# A nanobody interface on a Lentilactobacillus Cof-like hydrolase

Target, a Cof-like hydrolase from Lentilactobacillus: MPDKLAVFDLDGTLCDAGTLAVSAATIAALDHLKATGVLPVVASGRSYYEVKDLLELLDLHTFILANGCYIVYHDQVIQNYQFPTAAIEDVLAVATAHHDAVGFFNQRGFAISEMTPLTRQHVARMRVTNVPIDRYYYRHAPVNFLNLYMTGEKDAAYQARFKDQLSILRYAPDAVDVMPTTVSKASGILKIKARLHQPSAPVYVFGDQNNDLSMFDLADYGIAMRQSSAPLKQKAAYVATSAHGVLEGLKHYQLIK

Starting nanobody (VHH): QVQLVESGGGLVQAGGSLRLSCAASGYTFSTYAMGWFRQAPGKEREGVAAMSKDGIVSLYADSVKGRFTISRDKGKNTVYLQMDSLKPEDTATYYCAAFRSLRYFGNPEHWGQGTQVTVSS

Co-folded model of the target and the binder:
């Protein structure tokens, strides 16, 4: 039974941002954690279809995906948030009034409501090809979370309209994630801790961006990567100084040799 | 029958670049994860880089990460190894390989014939 929890963001932490490239040393470190009573967990904004082969390569069976909308504990799905149709249509109505495109995401795929100059720019930056266009995707497929493709000057209007219902989390100059306020990477960690035999087990968190701040607030030990934002470094118990910040942090806390 | 044919090897000066290609035939390209191995004279064959079936996930040996980049072109049934900042210790025969998935990187199902890369100091 694990007596410690180690939670890792993916992009810029366990793997290279955007490319999901990993090193053999990272795999060896995760194998050591599993063998020595530490439960390794991924916490990511990505959907399962994006990371399935990576999770298999890393041999990880507990993970928080879609920013907490989809949670698996020892190969058992313990959360699969279903965005209500009425809430999706409310977002679409506001987006239509602002001329903003919407993305619909689940654990098997996605579609966008329309291709605009901004969404074309965004998918090119993110190196996404074969982008499905289906404004009514939510009528025939489940939706875990949404994207809004907009620049930051519109954030306040959406935040005011959906106050207390939806979180709007910017991840790119031209895109935000949209999910219920009750769902986050941090709430996912709490759900996993509740399943542990030792729910007081120490939590180590590894991250690099402001979207990891809530996990760091929850963690017993926050480890920031060397490229991390200043706010995240200020919350960190340890700030890595090398390019291999996950390995450095694990060694610092004697979780690997 | 699955066939893998490497090309793009040669002689290059230290610090230089080379791009290896592996043309695959006899299967649907999305059936296999693909990778590169190398073997220097008198040494054991070692894994260099691999990429998942869909081209989303990649794995690198620590000795090449940040210098080498694996990629796939689905339209041409080809996998590439871009090798930058080459060092004399990168001198080896490079082999393309196909696997059921990335977790079988150590046990490929199919191998190419190899292409020589020589890095001079």
């Amino acid at each position: 039974m694990p007596d410690k929890l180690a939670v890792f963001d993916l992009d810029g932490t366990l793997c290279d941002a955007g490319t999901l490239a990993v090193s053999a040393a990272t795999i060896a470190a995760l194998d050591h954690l599993k063998a020595t009573g530490v439960l390794p967990v991924v916490a990511s904004g990505r959907s399962y279809y994006e990371v399935k082969d990576l999770l298999e390569l890393l041999d990880l069976h507990t993970f928080i995906l879609a920013n907490g909308c989809y949670i698996v504990y020892h190969d058992q799905v313990i959360q699969n948030y279903q965005f209500p149709t009425a809430a999706i249509e409310d977002v679409l109505a506001v987006a239509t009034a602002h001329h903003d495109a919407v993305g619909f995401f689940n654990q098997r795929g996605f579609a966008i409501s329309e291709m605009t100059p901004l969404t074309r720019q965004h998918v090119a930056r993110m190196r996404v090809t074969n982008v499905p266009i289906d404004r009514y995707y939510y009528r025939h497929a489940p939706v875990n979370f949404l994207n809004l493709y907009m620049t930051g000057e519109k954030d306040a209007a959406y935040q005011a309209r959906f106050k207390d219902q939806l979180s709007i989390l910017r991840y790119a100059p031209d895109a935000v994630d949209v999910m219920p306020t009750t769902v986050s990477k941090a709430s996912g960690i709490l759900k996993i801790k509740a399943r542990l035999h030792q729910p007081s087990a120490p939590v180590y968190v590894f991250g690099d961006q402001n979207n990891d701040l809530s996990m760091f607030d929850l963690a017993d030990y926050g480890i920031a990567m060397r490229q991390s934002s200043a706010p995240l470094k200020q919350k960190a118990a340890y700030v890595a100084t090398s390019a291999h910040g996950v390995l450095e942090g694990l060694k610092h806390y004697q979780l690997i040799k | 029958q699955v066939q893998l044919v490497e090309s793009g090897g040669g002689l290059v000066q230290a610090g230089g670049s080379l791009r290896l290609s592996c043309a695959a035939s006899g299967y649907t390209f999305s059936t296999y994860a693909m990778g590169w191995f190398r073997q220097a004279p008198g040494k054991e064959r070692e894994g260099v880089a691999a990429m998942s079936k869909d081209g989303i996930v990649s794995l690198y040996a620590d000795s090449v990460k940040g210098r080498f980049t694996i990629s796939r072109d689905k339209g041409k049934n080809t996998v590439y190894l871009q090798m930058d900042s080459l060092k004399p210790e990168d001198t080896a025969t490079y082999y393309c390989a196909a696997f059921r998935s990335l977790r079988y990187f150590g046990n490929p199902e199919h191998w190419g014939q190899g292409t020589q890369v020589t890095v001079s100091s």

The site combined a loop and short strand of the target, from Asp16 to Ser23, with two helical stretches, Ala24 to Lys34 and Asp53 to Leu58. In the starting design, binder Ser58 in CDR2 and Tyr60 in the adjoining framework made backbone hydrogen bonds along the target's Leu20 to Ala24 segment. Binder Val57, Leu59 and the CDR3 residue Leu102 covered nearby hydrophobic side chains, while binder Lys65 formed a salt bridge with target Asp16.

Residues are numbered sequentially along each chain, without an antibody numbering scheme. All structures and binding effects described here were computed, and none was measured. Each variant was built on, and compared with, the best design up to that point, called the parent sequence.

## The CDR2 strand and its hydrophobic neighbours

Leu59Phe + Leu102Glu scored below the parent sequence. Binder Leu59 had rested against target Val22, Ile27 and Leu57, and binder Leu102 had also touched that leucine. The variant could not be placed reliably on the target, so its contacts were unknown. Either a bulky ring in the hydrophobic patch or a carboxylate beside it could have been responsible.

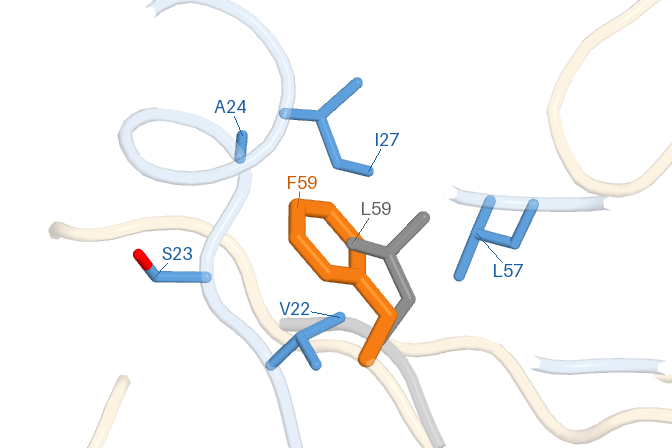
Leu59Phe laid onto the earlier pose, with the old side chain in gray, the new one in orange, and target Val22, Ile27, Leu57 and their neighbours in blue. Here and below, any dashes link polar atoms that lie close in one sampled model; the discussion ignores those that don't recur across predictions.

With Val57Ile, predicted binding was weaker. The binder's valine had sat against target Asp53 and Leu54, and no dependable pose emerged for the isoleucine. The swap preserved branching and hydrophobicity while adding a single carbon, which suggested little spare room against this helix.

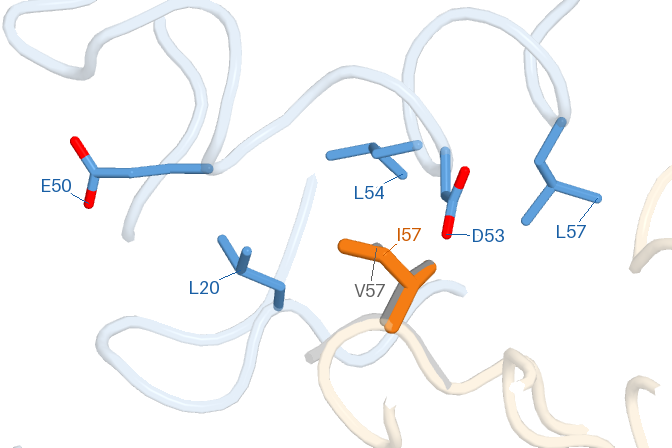
Val57Ile beside target Leu20, Glu50, Asp53, Leu54 and Leu57.

Leu59Phe on its own also made the modelled interface deteriorate. The leucine's contacts with target Val22, Ile27 and Leu57 gave way to an uncertain binding mode. The ring was therefore unfavorable even without the glutamate in CDR3, probably because the patch accommodated a branched aliphatic group better than a broad, flat one.

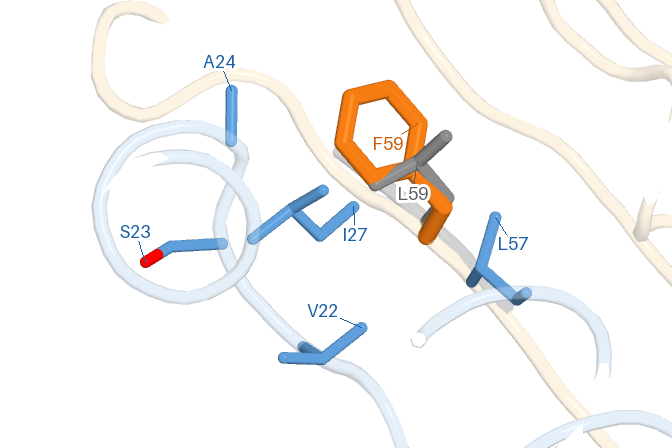
Leu59Phe with target Val22, Ser23, Ala24, Ile27 and Leu57.

Ser58Gly gave weaker predicted binding. Binder Ser58 had paired its backbone with those of target Leu20 and Val22, whereas the glycine variant had no well-defined placement. Glycine can make the same backbone bonds, but its flexibility may have made the strand harder to hold in the required shape.

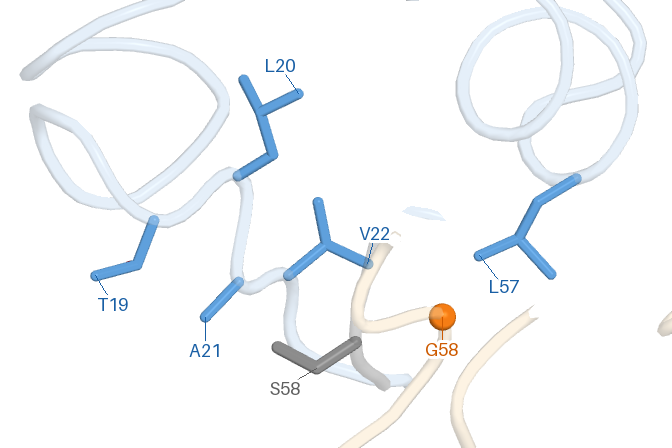
Ser58Gly laid onto the earlier pose, near target Thr19, Leu20, Ala21 and Val22.

Ser58Glu likewise scored below the parent sequence, which was still the starting design. The prediction was too uncertain to show whether the backbone bonds to target Leu20 and Val22 survived. A longer, charged side chain may have been difficult to accommodate where the two backbones ran so close together.

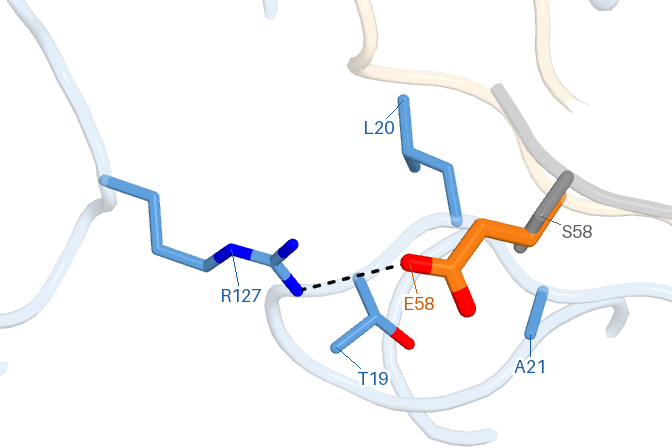
Ser58Glu with target Thr19, Leu20, Ala21 and Arg127.

## CDR2 between target Asp53 and the strand edge

The modelled interface improved with Ser52Asn. Binder Ser52 had simply lain against target Asp53, while the asparagine formed a hydrogen bond to it. An amide reaches farther than a serine hydroxyl and can donate to a carboxylate, a plausible source of the gain. Asn52 became part of the parent sequence.

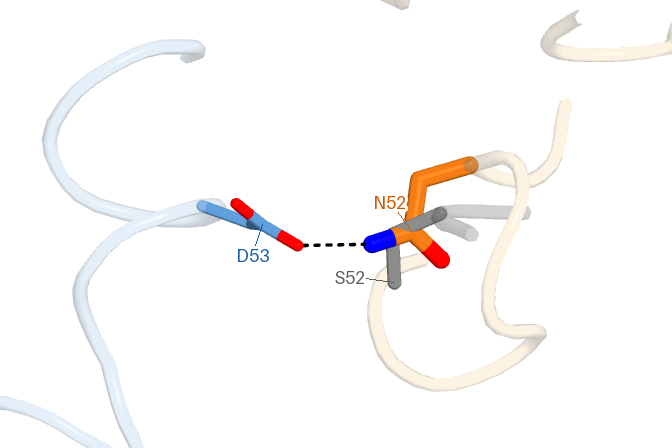
Ser52Asn next to target Asp53.

Leu59Gly + Leu102Met scored far below this new parent sequence. Binder Leu59 had been touching target Val22, Ser23, Ala24, Ile27 and Leu57, with binder Leu102 also against Leu57, and the variant yielded no trustworthy pose. Removing so central a side chain seemed the likelier cause, since methionine remained hydrophobic, but the two swaps were not separated.

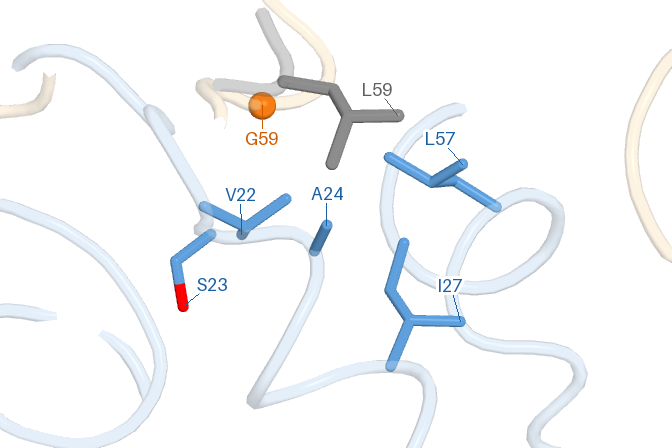
Leu59Gly laid onto the earlier pose, among target Val22, Ser23, Ala24, Ile27 and Leu57.

Predicted binding was much weaker with Ser58Lys. The serine's backbone had again been bonded to target Leu20 and Val22, and the lysine variant could not be positioned with confidence. As both glutamate and lysine had fared poorly, the difficulty appeared to be length or the presence of a charge, whatever its sign.

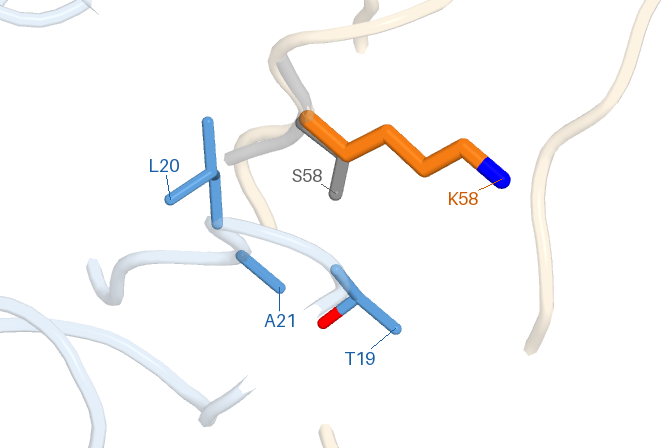
Ser58Lys alongside target Thr19, Leu20 and Ala21.

Leu59Arg made the modelled interface deteriorate sharply. No reliable arrangement replaced the leucine's fit between the target's Val22 to Ile27 stretch and its Leu57. Arginine would have brought a long, charged group into largely nonpolar surroundings. Together with the phenylalanine result, this pointed to a need for both moderate size and hydrophobicity at binder position 59.

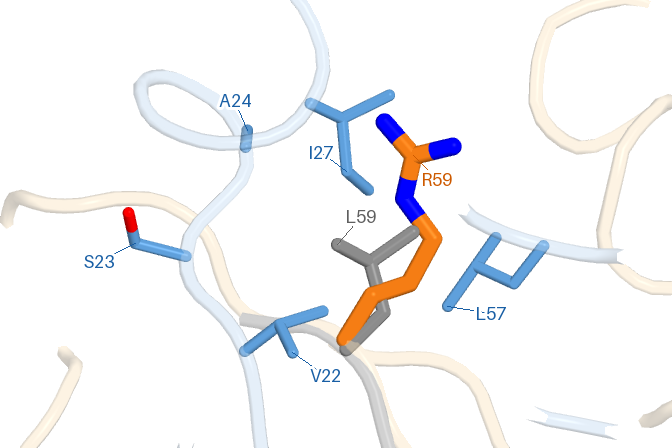
Leu59Arg with target Val22, Ser23, Ala24, Ile27 and Leu57.

## The strand edge, CDR3 and the binder core

Ser58Thr + Leu102Phe scored above the parent sequence, and both swaps were carried forward. Binder Thr58 kept the backbone bond to target Val22 but lost the one to Leu20, and binder Phe102 took over the contact with target Leu57. Elsewhere, binder Arg103 gained a salt bridge with target Asp31. Binder Val57 and Lys65 picked up contacts with target Leu57 and Ala21, respectively, while binder Leu59 lost touch with target Val22.

Threonine retains a hydroxyl and favors strand conformations, and the larger residue at position 102 may have shifted CDR3 toward the new salt bridge. Neither swap could be credited alone.

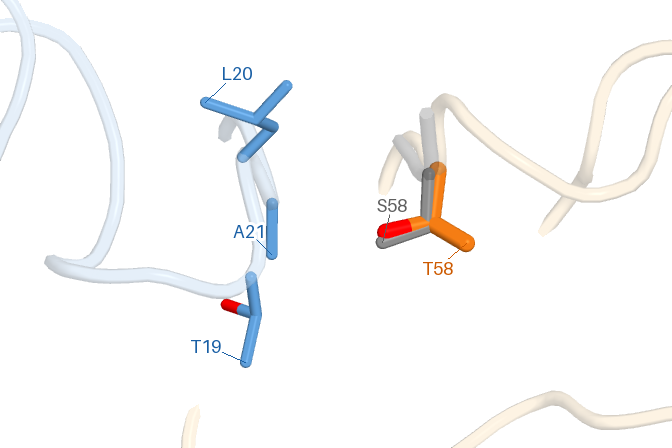
Ser58Thr beside target Thr19, Leu20 and Ala21.

Met34Leu left predicted binding essentially unchanged and was not retained. Neither residue at this CDR1 position made a consistent contact with the target. The side chain here usually points into the nanobody core, where one hydrophobic residue could plausibly stand in for another.

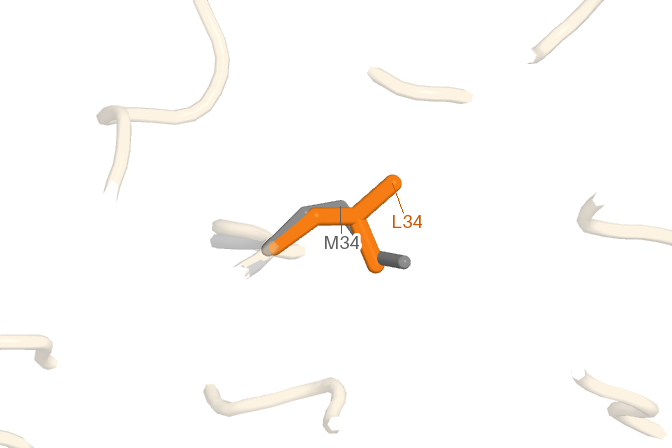
Met34Leu in the binder, with no target residue close enough to be drawn.

With Phe102Ile + Arg103Lys, the modelled interface deteriorated. Binder Ile102 still lay against target Leu57, but position 103 changed considerably. The arginine, although close to the like charge of target Lys34, had formed the salt bridge to Asp31, hydrogen-bonded to the target backbone at Leu57 and Leu58, and leaned on Leu57. The lysine only grazed target Glu56 and Leu57.

Binder Tyr104 also lost target Ile27, and binder Val57 and Lys65 gave up their recently gained contacts. Renewed contacts from binder Val57 and Thr58 to target Leu20, and added packing of binder Asn52 against target Asp53, did not compensate. Lysine probably could not reproduce the spread of hydrogen bonds offered by a guanidinium group, though the isoleucine may have contributed.

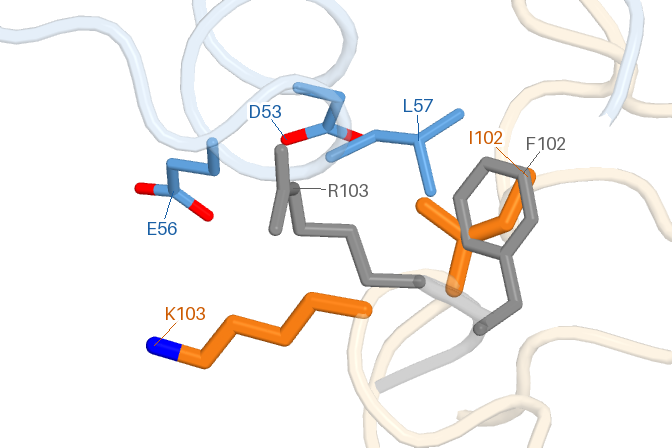
Phe102Ile + Arg103Lys near target Asp53, Glu56 and Leu57, with the old binder laid onto the new pose.

Phe102Met strengthened predicted binding and entered the parent sequence. Like the ring before it, the methionine rested on target Leu57. Binder Thr58 recovered its backbone bond to target Leu20, binder Val57 exchanged its contact with target Leu57 for one with Leu20, and binder Lys65 lost target Ala21.

A flexible hydrophobic chain may have covered the target leucine while letting CDR2 settle along the strand. The same CDR2 changes had appeared in the preceding variant, however, so they did not explain the gain by themselves. This time the Arg103 salt bridge was also preserved.

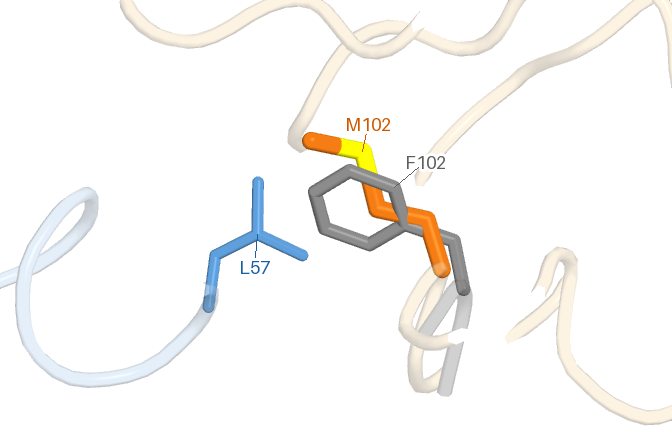
Phe102Met against target Leu57.

## CDR2, CDR1 and the contact with target Asp31

Thr58Asn scored far below the parent sequence. Binder Asn58 kept the backbone pairing with target Val22 and lost that with Leu20, instead hydrogen-bonding to the backbone of target Thr19 and touching Ala21. These new contacts seemed a poor substitute for regular pairing, and asparagine is less inclined than threonine to form a strand. The lost bond was unlikely to be the whole explanation, because an earlier improved variant had also lacked it.

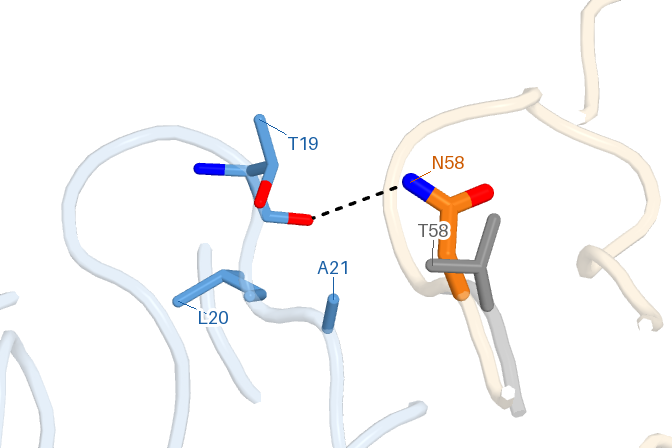
Thr58Asn with target Thr19, Leu20 and Ala21.

Met34Leu, tried again with Met102 now present, scored about level with the parent sequence. Once more, neither side chain engaged the target in any steady way, consistent with a position outside the interface. Binder Met34 stayed.

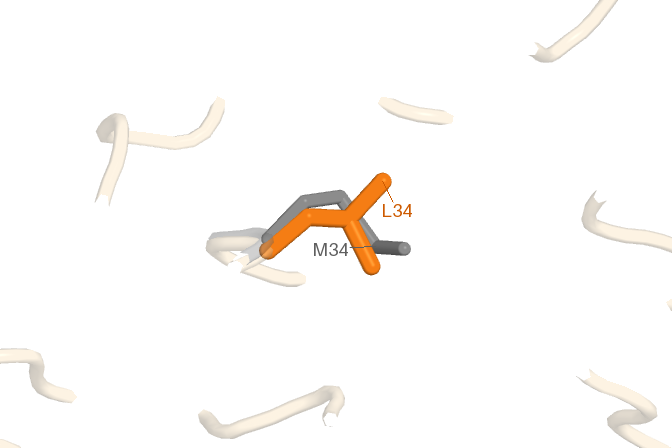
The binder's Met34Leu swap, with no target residue near enough to show.

Asn52Glu + Arg103Tyr caused a large deterioration in the modelled interface. In the parent sequence, binder Asn52 had hydrogen-bonded to target Asp53, while binder Arg103 had linked target Asp31 to the Leu57 backbone and lain against target Leu57 and Asp59. The variant had no credible pose. Glutamate would have added a negative charge near target Asp53, already close to binder Asp54, and tyrosine could not form the salt bridge. Either change could have accounted for the loss.

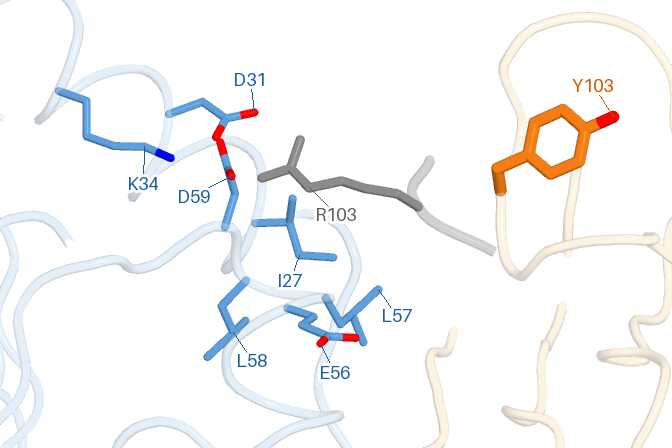
Arg103Tyr laid onto the earlier pose, with target residues including Asp31, Lys34, Leu57 and Asp59.

For Val57Thr + Arg103Lys, predicted binding was far weaker. Binder Val57 had fitted against target Leu20, Asp53 and Leu54, and binder Arg103 had bridged the two target helices, but the variant's own contacts could not be established. Threonine would have put a hydroxyl in place of a methyl group beside the target leucines. Both variants containing Lys103 scored below their parent sequences, which suggested a preference for arginine, although each included another swap.

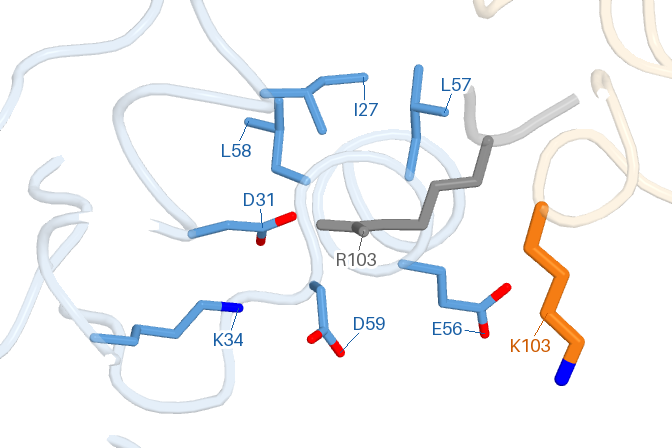
Arg103Lys laid onto the earlier pose, near target Ile27, Asp31, Lys34 and Glu56 to Asp59.

## The whole interface

The best design carried Ser52Asn + Ser58Thr + Leu102Met. It scored far above the starting nanobody, and its interface was predicted with confidence.

Final sequence: QVQLVESGGGLVQAGGSLRLSCAASGYTFSTYAMGWFRQAPGKEREGVAAMNKDGIVTLYADSVKGRFTISRDKGKNTVYLQMDSLKPEDTATYYCAAFRSMRYFGNPEHWGQGTQVTVSS

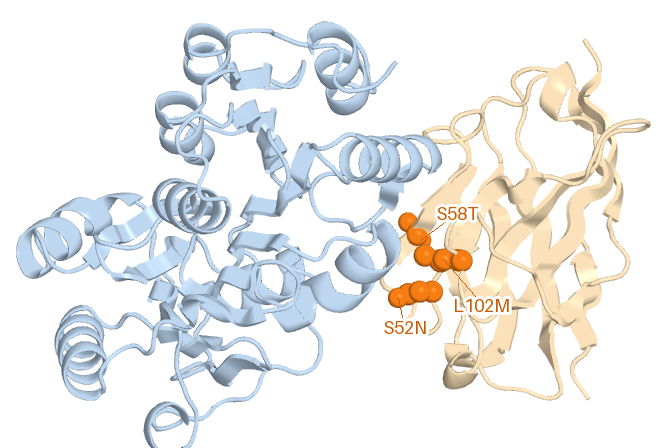
The final complex, with the target in pale blue, the binder in pale orange, and the side chains changed by Ser52Asn + Ser58Thr + Leu102Met as orange spheres.

The predictions favored a binder that paired its backbone with the target's strand edge, through Thr58 to target Leu20 and Val22 and through Tyr60 to target Val22 and Ala24. Binder position 58 suited a small hydroxyl-bearing residue, serine or threonine. Beside it, the preferred side chains were aliphatic and closely sized: valine at 57 against target Leu20 and Leu54, and leucine at 59 against target Ala24 and Ile27. At binder position 102, methionine was favored over phenylalanine for covering target Leu57.

Around this centre, the favored design met the target's acidic residues with hydrogen-bond donors and positive charges. Binder Asn52 offered a neutral amide to target Asp53, while binder Arg103 and Tyr104 engaged target Asp31. Binder Lys65 paired with target Asp16, and binder Asp62 bonded to target Ser23 and Ala25. Positions 60, 62, 65 and 104 were never varied, so their importance rested on modelled contacts alone.

The predictions argued against extra bulk at binder positions 57 and 59, arginine at 59, and glycine, asparagine or long charged residues at 58. With less certainty, because the evidence came from paired swaps, they also disfavored acidic residues at 52 or 102, a polar residue at 57, glycine at 59, and replacing Arg103 with lysine or tyrosine.